The target is the FZ domain of mouse carboxypeptidase Z: THSATCVDLHLRTCADAAYNHTSFPTPLEHRSWEAVESSPEYMLLGVIHFLLEGQCNPDLRLLGCSVLAPRCEGGHTQRPCRHVCEGLREACQPAFDAIDMAWPYFLDCAQYFAPEEEGCYDP

The starting design is a 67-residue minibinder: SEDEERFFKRMGKLAAENGKEKAAKLIRKAFDKNPDFFEEQVKGKSDEELDRLIEKLLPLLKRMIRQ

Folding the sequences together gives this model.
Amino acid sequence: THSATCVDLHLRTCADAAYNHTSFPTPLEHRSWEAVESSPEYMLLGVIHFLLEGQCNPDLRLLGCSVLAPRCEGGHTQRPCRHVCEGLREACQPAFDAIDMAWPYFLDCAQYFAPEEEGCYDP
Amino acid sequence: SEDEERFFKRMGKLAAENGKEKAAKLIRKAFDKNPDFFEEQVKGKSDEELDRLIEKLLPLLKRMIRQ
């Protein structure tokens, strides 16, 4: 059983998320906003965003928020359901194909849970 | 900018040494589309900090490139 300390979400790229609180460490093991903003994953999301020229925005960016600034509510972190990730991956695949890139390793859909496995949200 | 030039000079060297020129090219292409975002990521970093970032970025991006 894990109890998380929910703190204010301060990552600008995630300001339009449906939640206002997050927790450290993140799924990528970052322990501060400085660590998140200096991370290769943060920069790689930016690279992907600009190469995609707005395609999959905002959904892909917000899925990125699930690992950079995960939802924290009531002392618990929560993540989107696996089918949210899988559906977005399928919808975005033509855009990724056009730029010859694979789905980001840090958004691998296997890391998320199905509703019957563990609590998750479906935005 | 000076920080941008320093970043890409160091990235070009590391990419050439490690066979990751395609990854470096993609980062440059993204940077050219919105330099303000990327400048903020490299601004004020030491050479050692830039090298550590580049050493993580290039193999991770190459892993995402098809073929």

The site is largely hydrophobic, formed by a helical stretch of the target bearing Pro40, Met43, Leu44, Val47, Phe50 and Leu51, and a loop from Asp100 to Tyr105. The binder meets it with helices 2, 3 and 4. Every structure and outcome here comes from computation rather than measurement.

## Round 1: K25A/L61V

Binder Lys25 has no steady target contact, while Leu61 in helix 4 rests on target Leu44. The pair is predicted to be slightly deleterious and is dropped. Ala25 makes no contact either, and Val61 only grazes target Leu44 and Met101. Looser packing may contribute, but the mutations' effects cannot be separated.

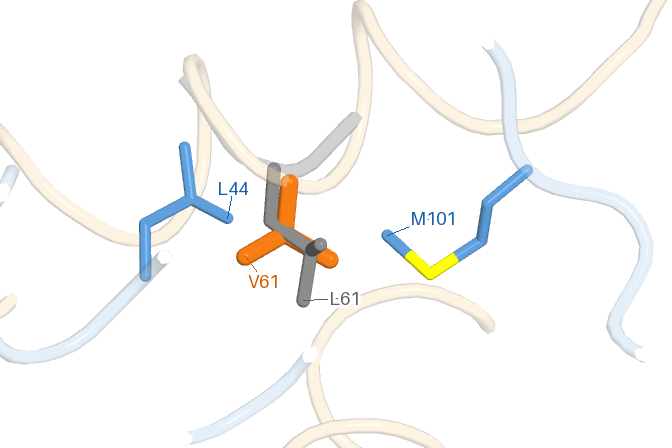
L61V beside target Leu44 and Met101, with the old side chain gray, the new one orange and target residues blue. Here and below, any dashes link polar atoms that lie close in one sampled model; the text goes by what most predictions agree on, which may be fewer bonds.

## Round 2: A30M/L60V

Binder Ala30 sits against target Val47 and Leu51, and binder Leu60 against target Pro40, Leu44 and Tyr105. This variant is predicted to bind far more weakly. Met30 reaches target Leu44, but Val60 loses it, and other contacts shift. Methionine may crowd a close fit while valine leaves a gap.

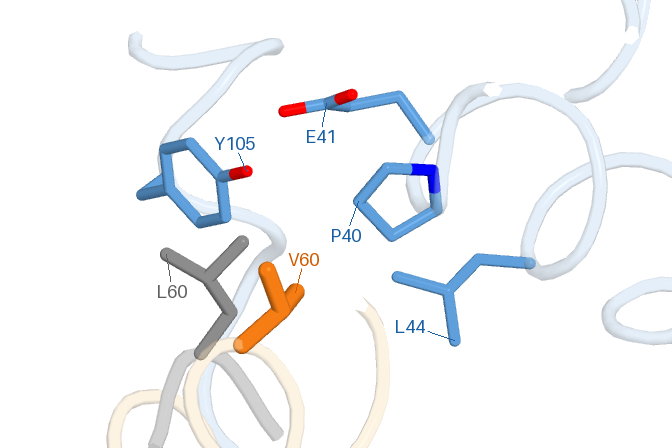
L60V with target Pro40, Glu41, Leu44 and Tyr105.

## Round 3: N34A/K56R

Asn34, in a binder loop, touches target Phe50, and Lys56 in helix 4 touches target Pro40. The change is computed to be favorable and gives the best design so far. Both new residues keep the same partners, so the contacts do not explain the gain. Alanine may suit the aromatic ring better than a polar amide does.

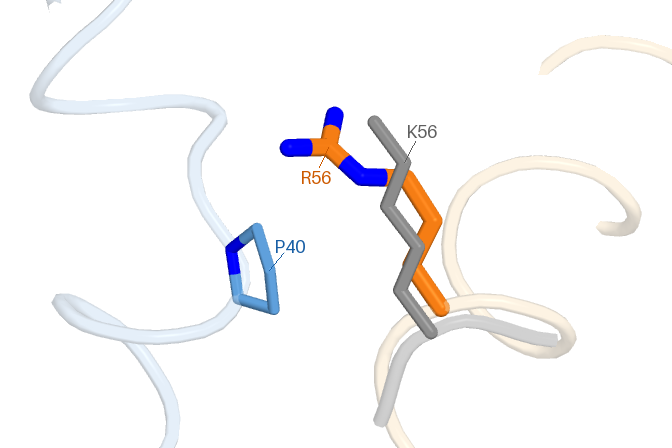
K56R beside target Pro40.

## Round 4: E21P/F38Y

Binder Glu21 has no steady partner, whereas Phe38 in helix 3 covers target Met43, Gly46, Val47 and Phe50. Predicted binding is far worse. Tyr38 retains only target Met43 and Val47. Its hydroxyl may fit this nonpolar patch poorly, and proline may also distort helix 2.

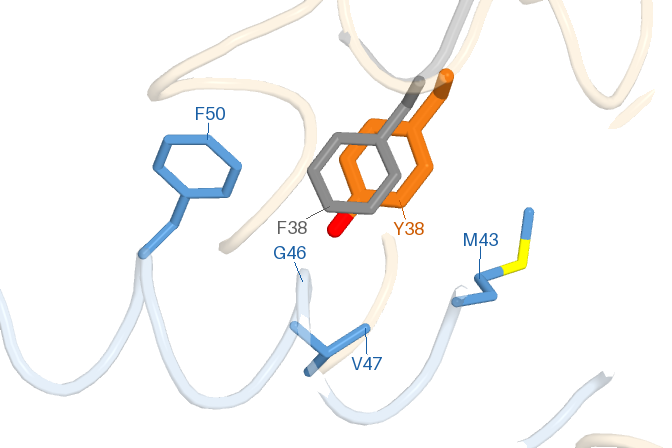
F38Y with target Met43, Gly46, Val47 and Phe50.

## Round 5: L57Y/R63W

In binder helix 4, Leu57 contacts target Pro40, Met43 and Leu44, and Arg63 lies against target Tyr105. Together the mutations are predicted to be strongly deleterious. Tyr57 loses target Leu44, and Trp63 merely brushes target Tyr105. Rigid rings probably fit here less easily than flexible chains.

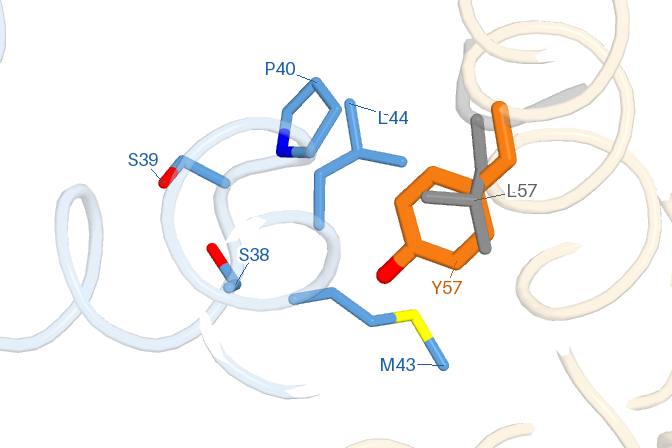
L57Y with target Pro40, Met43 and Leu44.

## Round 6: F37Y/L61V

Binder Phe37 meets target Tyr42, Gly46 and Phe50, and binder Leu61 meets target Leu44. The design is predicted to bind slightly more tightly, and both mutations are carried forward. Tyr37 keeps target Gly46 and Phe50, while Val61 makes only glancing contact. Binder Leu26 gains target Met101, and binder Phe31 gains target Met43. Since L61V also appeared in round 1's slight loss, the benefit may come from Tyr37 or from the combination.

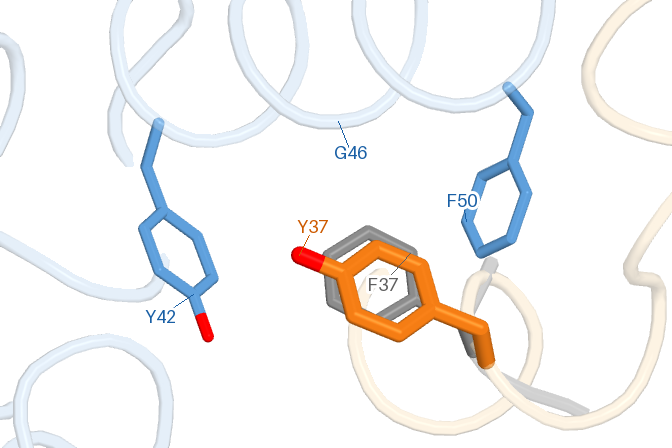
F37Y with target Tyr42, Gly46 and Phe50.

## Round 7: L26F/L53F

Binder Leu26 touches target Leu51 and Met101, and binder Leu53 touches target Pro40 and Met43. The pair is predicted to be neutral and is not kept. Phe26 gives up target Leu51, while Phe53 adds target Ser39. Both positions seem to tolerate a larger hydrophobic group, though opposing effects could be cancelling.

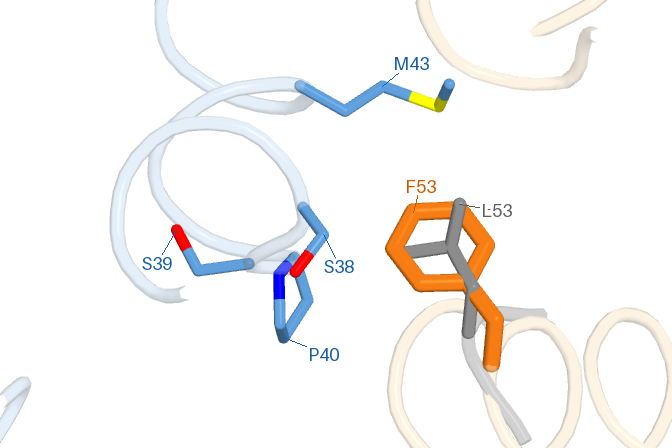
L53F with target Ser39, Pro40 and Met43.

## Round 8: M64I/R66M

Binder Met64 lies among target Leu44, Ile48, Met101 and Pro104. Binder Arg66 contacts target Asp100 and Met101 and forms a salt bridge with Asp97. These mutations are predicted to be beneficial and join the best design so far.

Ile64 gives up target Ile48 and Pro104, and Met66 loses the salt bridge, but both now press against target Ala102. Their backbone hydrogen bonds, to target Ala102 and Asp100 respectively, persist. Nonpolar packing along this loop may be worth more than the charge pair.

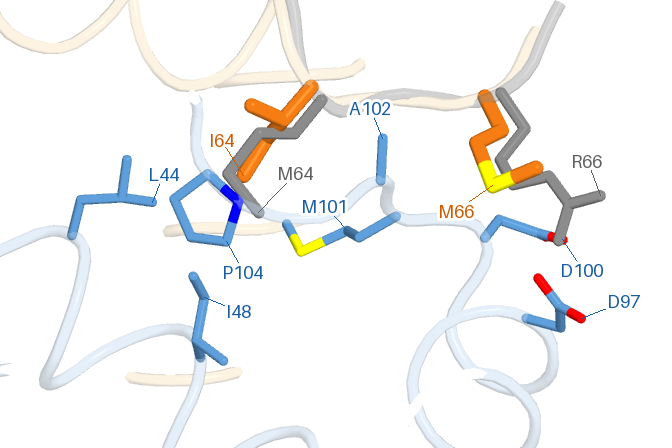
M64I/R66M with target Leu44, Asp97, Asp100, Met101 and Ala102.

## Round 9: A34N/L53N

Binder Ala34 rests on target Phe50, and binder Leu53 on target Pro40 and Met43. The result is computed to be highly unfavorable. Asn34 still touches target Phe50, but Asn53 has no steady contact. Losing hydrophobic packing at position 53 is a likely cause, and undoing part of round 3 may add to the cost.

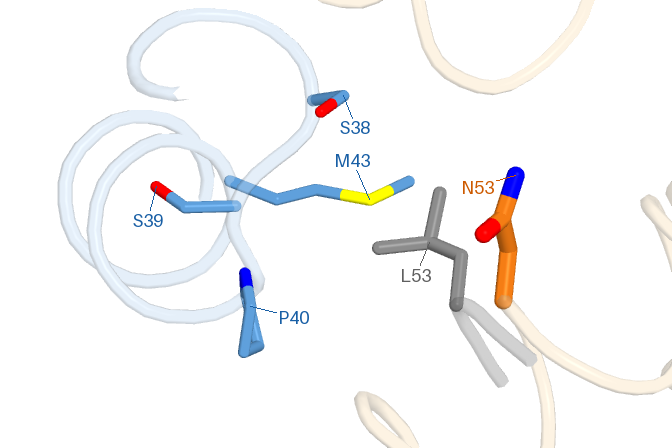
L53N with target Ser39, Pro40 and Met43.

## Round 10: K22R/I64M

Binder Lys22 has no steady contact, while Ile64 touches target Leu44, Met101 and Ala102. The predicted effect is neutral, so the best design so far stands. Arg22 finds no partner, and Met64 regains target Ile48 and Pro104. That trade appears roughly even, hinting that Met66 mattered in round 8 without isolating it.

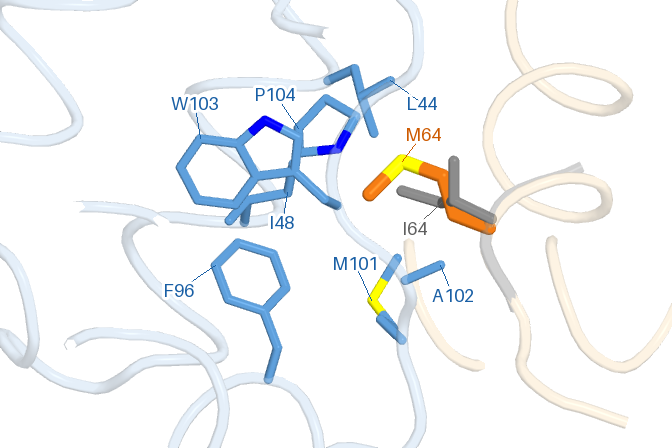
I64M with target Leu44, Ile48, Met101 and Pro104.

## Round 11: K13R/I64M

Binder Ile64, against target Leu44, Met101 and Ala102, now changes alongside Lys13, a helix 1 residue without steady target contact. This design is predicted to bind worse. Met64 packs as in round 10 and Arg13 has no partner, so their contacts do not explain the difference. The cause may be indirect, as binder Lys33 loses packing against target Glu53 as well as Leu51.

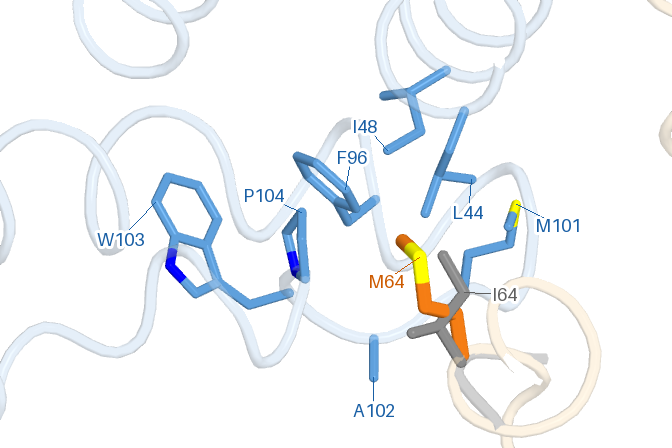
I64M with target Leu44, Ile48, Met101 and Ala102.

## Round 12: K33W/A34V

Binder Lys33 lies along target Phe50 and Leu51 and forms a salt bridge with Glu53. Binder Ala34 also touches target Phe50. The pair is predicted to be severely deleterious, and the binder can no longer be placed reliably. Plausibly, tryptophan removes a useful charge while branched valine strains the loop.

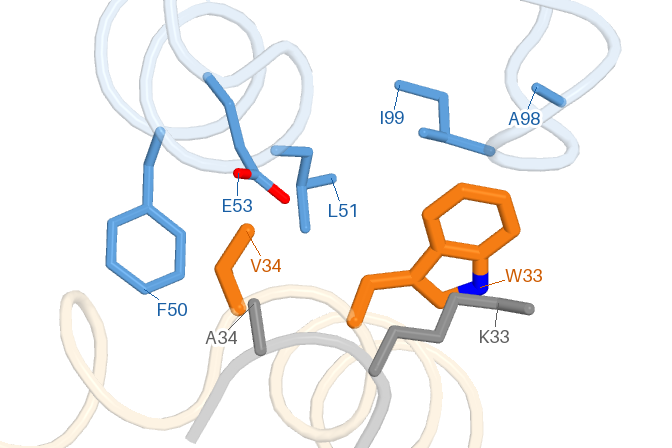
K33W/A34V, with the old binder laid onto the new pose, near target Phe50, Leu51 and Glu53.

## Round 13: A34V/V61M

Binder Ala34 contacts target Phe50, and binder Val61 skims target Leu44 and Met101. Much weaker binding is predicted. Met61 now sits against target Leu44, Val47 and Met101, and Val34 keeps target Phe50, but binder Lys33 loses that ring. A34V appears in two large losses, which makes it suspect, though Met61 could also crowd the interface.

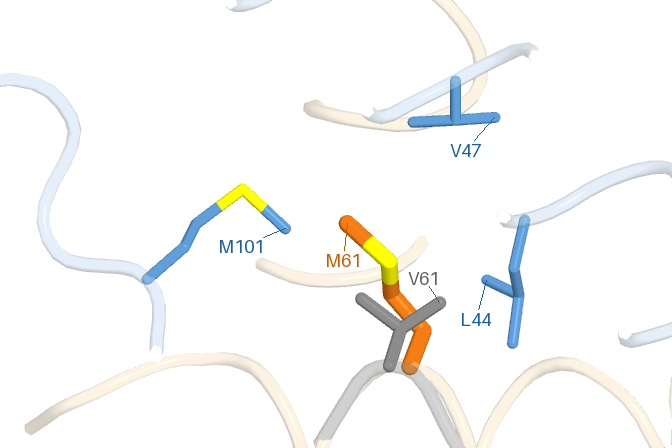
V61M with target Leu44, Val47 and Met101.

## Round 14: K29W/F38V

Binder Lys29 leans on target Leu51, and binder Phe38 spans target Met43, Gly46, Val47 and Phe50. The mutations are computed to be very unfavorable, leaving no trustworthy model of the complex. Valine probably cannot fill the space of the phenyl ring, although bulky Trp29 may share the blame.

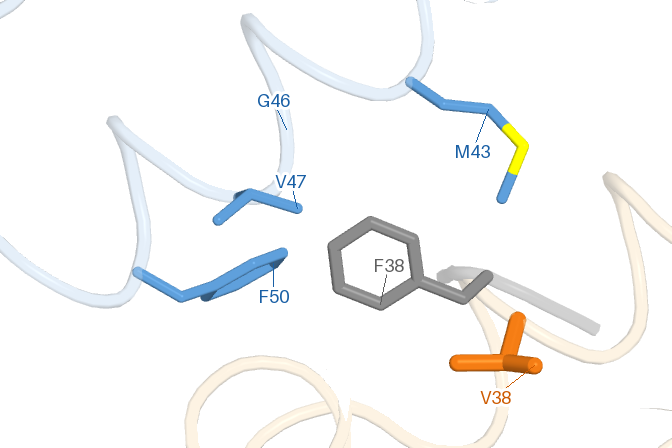
F38V with target Met43, Gly46, Val47 and Phe50.

## Round 15: F31R/R56M

Binder Phe31 touches target Met43, and binder Arg56 touches target Pro40. The variant is predicted to bind far worse. Met56 keeps its partner, but Arg31 has none, and binder Phe38 loses target Gly46 and Phe50. A charge at position 31 may disrupt the surrounding hydrophobic cluster.

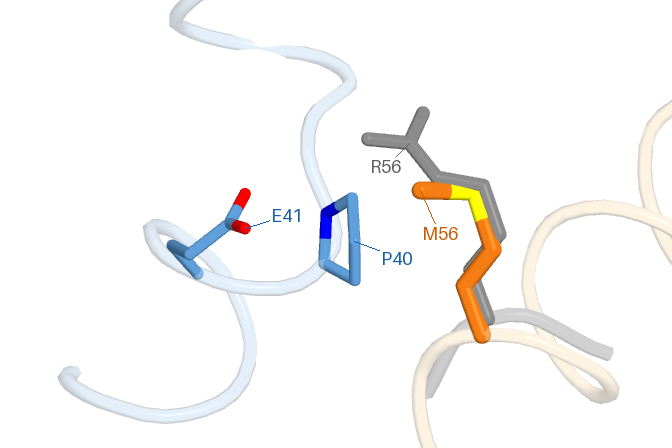
R56M with target Pro40 and Glu41.

## The resulting design

The overall best carries N34A/F37Y/K56R/L61V/M64I/R66M: SEDEERFFKRMGKLAAENGKEKAAKLIRKAFDKAPDYFEEQVKGKSDEELDRLIERLLPLVKRIIMQ

It is predicted to bind far better than the starting design, and its interface is modelled with confidence.

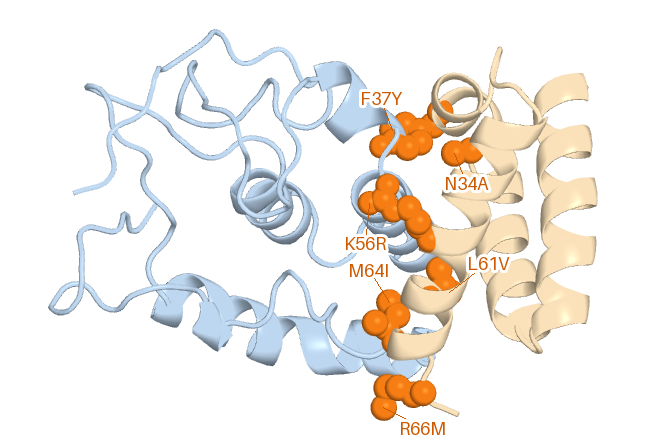
The whole final complex, with the target pale blue, the binder pale orange and side chains that differ from the start as orange spheres.

The predictions favor a closely fitting hydrophobic face. Binder Ala30, Phe31, Tyr37 and Phe38 cover the target helix from Met43 to Leu51, while binder Leu53, Leu57 and Leu60 surround target Pro40. Binder Ile64 and Met66 follow the target's Asp100 to Ala102 loop, combining nonpolar packing with backbone hydrogen bonds.

Because the mutations came in pairs, individual preferences remain inferences. On the binder, the predictions favor small residues at 30 and 34, phenylalanine at 31 and 38, leucine or phenylalanine at 53, and leucine at 57 and 60. They also favor Lys33 paired with target Glu53, and Arg56 against target Pro40. They argue against polar or charged groups at 31 and 53, proline in helix 2, and large rings at 29, 33, 57 and 63.